# Reading a nanobody interface with a DUF3168 domain-containing protein

The target, a DUF3168 domain-containing protein: MRLETIIERTRALGLPLAKDEFRETKETPLPELPYLVYITPQDNVSKSDDGTVGVRAIQAAIELYTDKIADSSLEKDIEQKVLYDVGFNKFQETIQSEDMVQTAYEFTIYEKIRKRGQ

The starting nanobody: QWQLVESGGGLVQAGGSLRLSCTASGRGVIYNAMGWYRQTAGNEREWVAYIASEGYTKYADSVKGRFTISRDNAKNTVYLQMNSLKPEDTAVYYCAAYPGGRGYYEDPDRAASWGQGTPVTVSS

The target's site centers on strands carrying Ile39, Ala61, Tyr65, Phe91 and Ile95. Around them lie an acidic loop with Asp20 and Glu21, a loop with Pro41 and Gln42, and a helix with Glu98. Numbering is sequential along each chain and follows no antibody scheme.

All structures and shifts in binding here come from computation, not experiment. Each variant is compared with the parent sequence, meaning the best design so far.

## 1. G101M

Gly101, in the binder's CDR3, makes a backbone hydrogen bond with target Phe22. What does G101M do?

Predicted binding is unchanged, so the parent sequence stays. Met101 gives up that bond and rests against target Leu30 and Met100, while binder Glu54 loses its salt bridge to target Arg23. The new nonpolar contact may offset the lost polar ones.

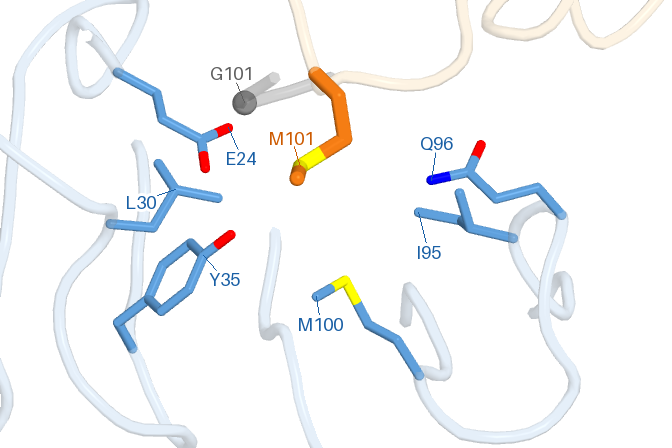
G101M near target Leu30 and Met100, with the old binder laid onto the new pose, the old side chain gray, the new one orange and target residues blue. Throughout, dashed lines are the polar contacts of just the one model drawn; the text counts only contacts that most of the models share.

## 2. P99S and R102M

In CDR3, Pro99 touches target Ile95 and Met100, while Arg102 touches target Leu30 and hydrogen-bonds to Tyr35. What follows from P99S with R102M?

Predicted affinity holds level, and neither replacement is kept. Ser99 hydrogen-bonds to target Glu93 and, through its backbone, to target Gln102, while Met102 lies against target Glu21. These contacts may roughly balance those given up.

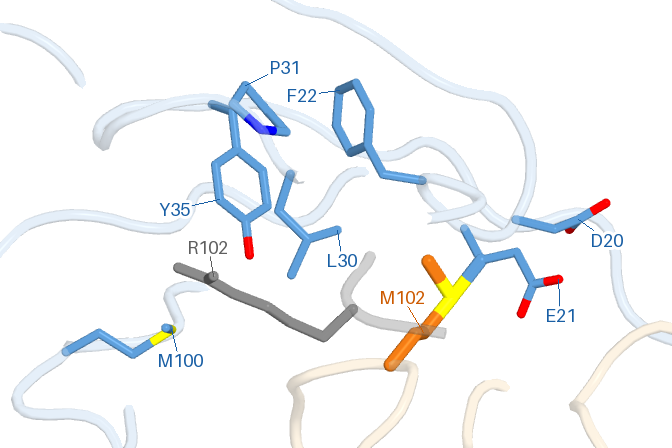
R102M with target Glu21, Leu30 and Tyr35.

## 3. G100V

The backbone of CDR3's Gly100 hydrogen-bonds to target Tyr35 and Tyr65. How does G100V fare?

The variant is expected to be a weaker binder and is dropped. Its placement on the target is too uncertain to interpret. A side chain here may crowd the interface or disfavor a backbone shape that glycine adopts easily.

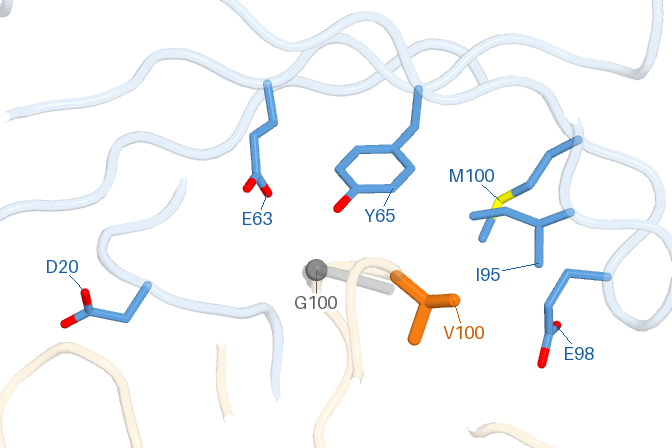
G100V with target Tyr65, Ile95 and Met100.

## 4. G100V and Y105N

Binder Gly100 bonds to the target's tyrosines, whereas Tyr105, also in CDR3, has no lasting target contact. What if G100V comes with Y105N?

Predicted binding is reduced, and the parent sequence stands. Val100 meets target Ile39 without the tyrosine bonds, and binder Tyr31 loses touch with target Ile39 and Pro41. Since G100V is unfavorable alone, it could account for this result.

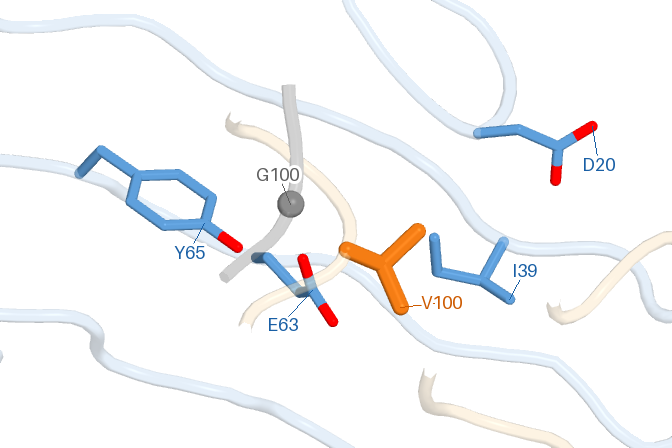
G100V with target Ile39, Glu63 and Tyr65.

## 5. E54L

Glu54 in CDR2 forms a salt bridge with target Arg23 but sits against the like-charged target Asp20. What is the effect of E54L?

Predicted affinity falls sharply, and the replacement is discarded. No reliable pose emerges. Leucine removes the repulsion but cannot hydrogen-bond through its side chain, so it plausibly suits this charged patch poorly.

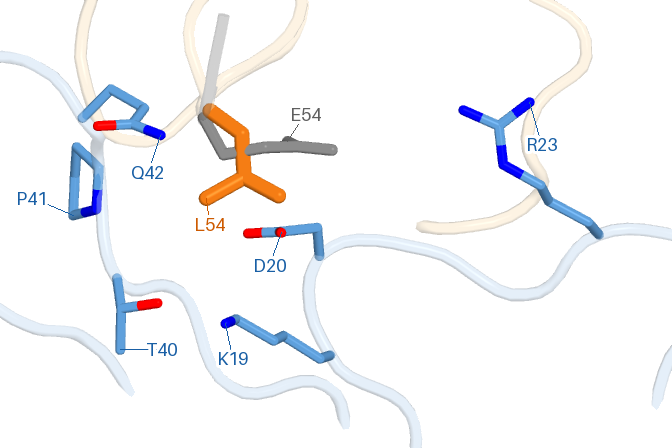
E54L with target Lys19, Asp20 and Arg23.

## 6. S53T

Ser53 in CDR2 pairs backbone to backbone with target Gln42. Does S53T alter binding?

Predicted binding is about the same, so serine stays. Thr53 preserves the pairing, hydrogen-bonds to target Asp20 and touches target Ile39, which binder Tyr31 no longer reaches. The backbone bond, available to either residue, may matter more than the extra methyl group.

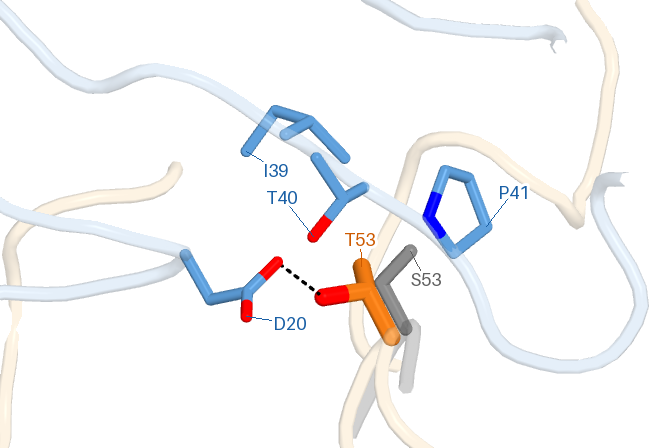
S53T with target Asp20 and Ile39.

## 7. P99V and R102T

Binder Pro99 contacts target Ile95 and Met100, and binder Arg102 contacts target Leu30 and Tyr35. How does P99V with R102T compare?

Predicted binding is improved, and both replacements enter the parent sequence. Val99 lies against target Ile95 and Gln102. Thr102 keeps the Leu30 contact without the Tyr35 bond, and the backbone of binder Gly101 gains a hydrogen bond to target Tyr65. The compact, branched side chains may seat CDR3 better, but neither can be credited separately.

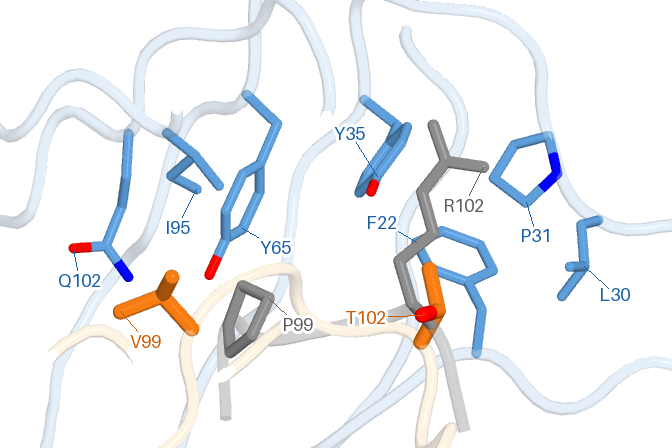
P99V and R102T with target Leu30, Tyr65, Ile95 and Gln102.

## 8. I30S

Ile30 in CDR1 rests on target Pro41 and Gln59. What happens with I30S?

This variant is expected to be a weaker binder, so isoleucine remains. Ser30 only grazes Pro41 and no longer reaches Gln59. A small polar side chain probably covers the proline ring too poorly.

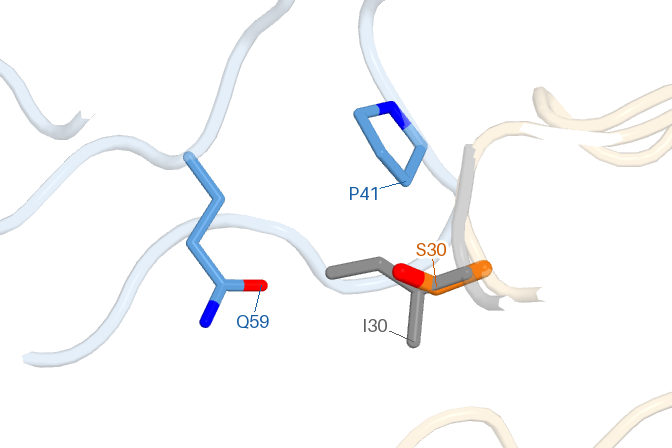
I30S with target Pro41 and Gln59.

## 9. Y31N

Tyr31 in CDR1 spreads across target Ile39, Pro41, Ala60, Ala61 and Glu106, and hydrogen-bonds to the Ala60 backbone. Where does Y31N leave the design?

Predicted affinity is essentially unchanged, and tyrosine is retained. Asn31 touches only Ile39 and Ala61, while binder Val99 gains contact with target Glu93. The contacts do not explain why so much packing can be spared.

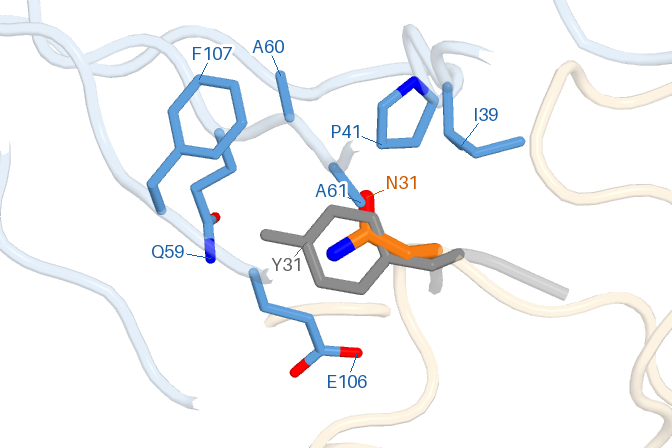
Y31N with target Ile39, Pro41, Ala61 and Glu106.

## 10. E54Y

In the present parent sequence, binder Glu54 still sits against target Asp20 but lacks the Arg23 salt bridge. What does E54Y bring?

Predicted affinity rises, and this variant becomes the parent sequence. Tyr54 lies against Asp20 and hydrogen-bonds to target Glu21 and Arg23. Leucine also removes the charge yet fares badly, so the benefit probably involves tyrosine's ring and far-reaching hydroxyl as well as its neutrality.

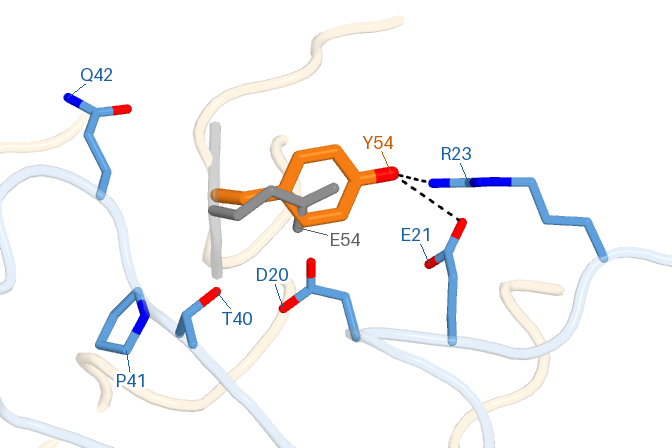
E54Y with target Asp20, Glu21 and Arg23.

## 11. G100M

Binder Gly100 still offers its backbone to target Tyr35 and Tyr65. How does G100M turn out?

Predicted binding is reduced, so glycine stays. The new methionine touches target Glu98, and the tyrosine bonds disappear. With both branched valine and flexible methionine disfavored, the position seems to need glycine's small size or backbone freedom.

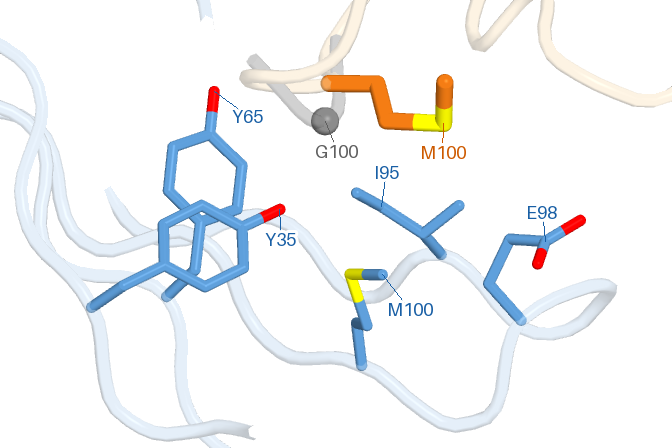
G100M with target Tyr35, Tyr65 and Glu98.

## 12. G101A

Binder Gly101 shares a backbone hydrogen bond with target Phe22. What comes of G101A?

There is no clear shift in predicted binding, and the replacement is not kept. Ala101 holds that bond, touches target Tyr35 and Tyr65, and bonds to Tyr65 through its backbone. Lost backbone bonds, from binder Gly100 to target Tyr35 and binder Asp109 to target Ser97, may cancel the gain.

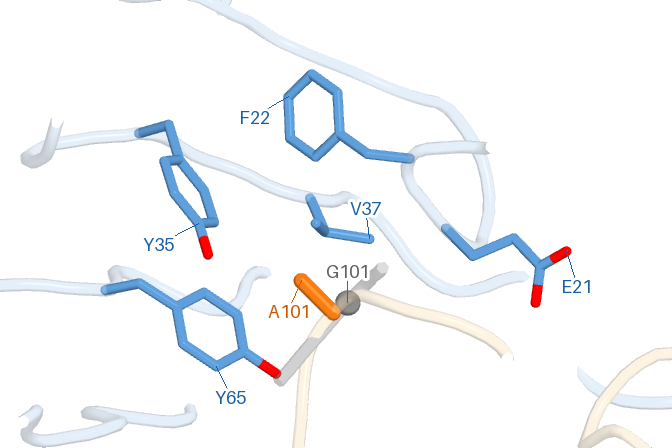
G101A with target Phe22, Tyr35 and Tyr65.

## 13. Y54D

Binder Tyr54 touches target Asp20 and hydrogen-bonds to Glu21 and Arg23. What does Y54D do?

Predicted affinity falls, and tyrosine keeps its place. Asp54 still meets Asp20 but makes neither hydrogen bond. It likely falls short of those partners while returning a negative charge to an acidic loop.

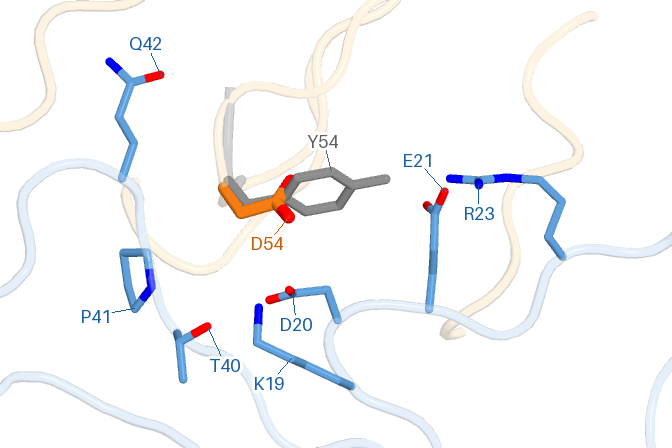
Y54D with target Asp20, Glu21 and Arg23.

## 14. G101N

Binder Gly101 meets the target through its backbone bond with Phe22. How does G101N compare?

The variant is expected to be a stronger binder and becomes the parent sequence. Asn101 trades that bond for one to the backbone of target Asp20 and lies against Glu21. Its amide, which methionine and alanine lack, may explain the gain. Binder Gly100 loses its tyrosine bonds here, suggesting that they are not the main reason glycine is favored there.

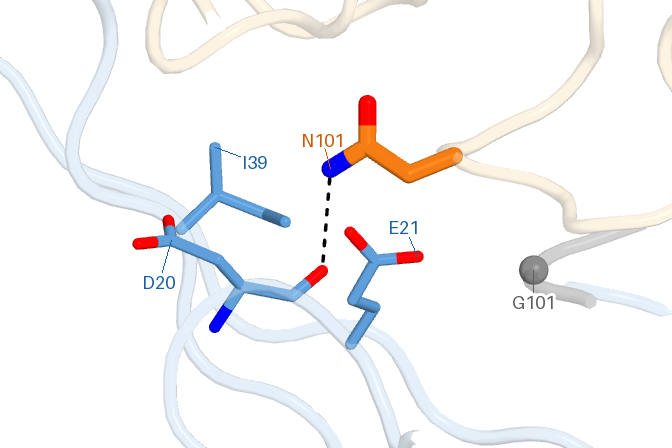
G101N with target Asp20, Glu21 and Ile39, the old binder laid onto the new pose.

## 15. I30H and S53V

Binder Ile30 covers target Pro41 and Gln59, and binder Ser53 pairs with the backbone of target Gln42. What results from I30H with S53V?

Predicted binding is greatly reduced, and neither replacement is kept. The modelled complex is too uncertain to supply contacts. Histidine may fit Pro41 poorly, or valine may be unwelcome near target Asp20 without a hydroxyl, but their effects cannot be separated.

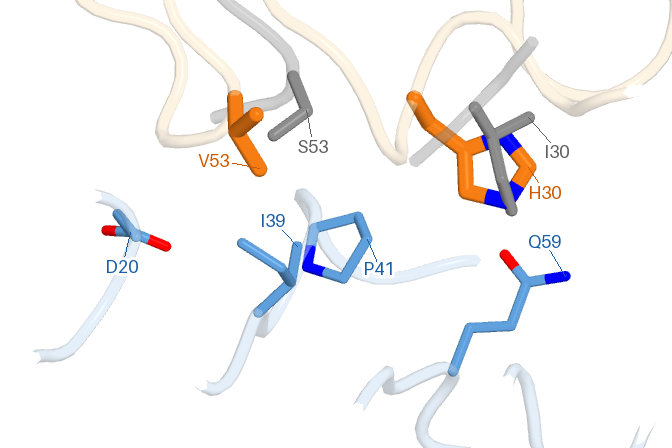
I30H and S53V with target Asp20, Ile39, Pro41 and Gln59.

## What the target wants from a binder

The best design overall comes from variant 14: QWQLVESGGGLVQAGGSLRLSCTASGRGVIYNAMGWYRQTAGNEREWVAYIASYGYTKYADSVKGRFTISRDNAKNTVYLQMNSLKPEDTAVYYCAAYVGNTGYYEDPDRAASWGQGTPVTVSS

It carries E54Y, P99V, G101N and R102T, and is expected to be a far stronger binder than the starting nanobody.

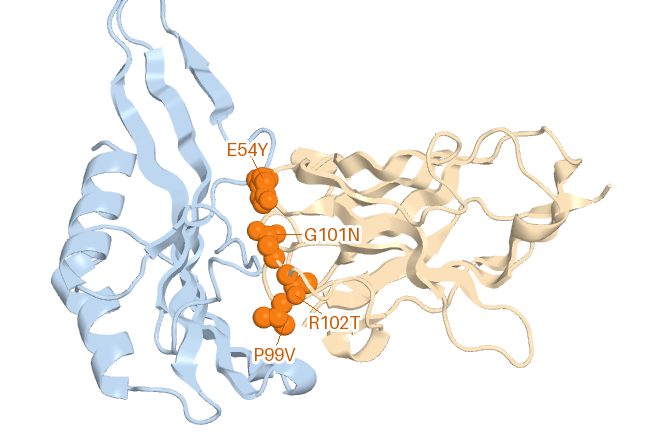
The final complex, with the target pale blue, the binder pale orange and the side chains of E54Y, P99V, G101N and R102T as orange spheres.

At the target's Asp20 and Glu21 loop, the predictions favor neutral side chains that form hydrogen bonds: tyrosine at binder position 54 and asparagine at 101. They also favor glycine at 100, nonpolar isoleucine at 30 against target Pro41, and the binder pair Val99 and Thr102, with the valine on target Ile95.

Further modelled contacts join binder Ser53, Arg71 and Asn73 to target Gln42, binder Arg27 to target Glu93 and Glu106, and binder Arg110 to target Glu98. Of these, only position 53 is varied, and it tolerates threonine. Binder Tyr31 covers a broad patch, although asparagine does about as well.

The predictions argue against leucine or an acidic residue at binder position 54, valine or methionine at 100, serine at 30, and the combination of His30 with Val53.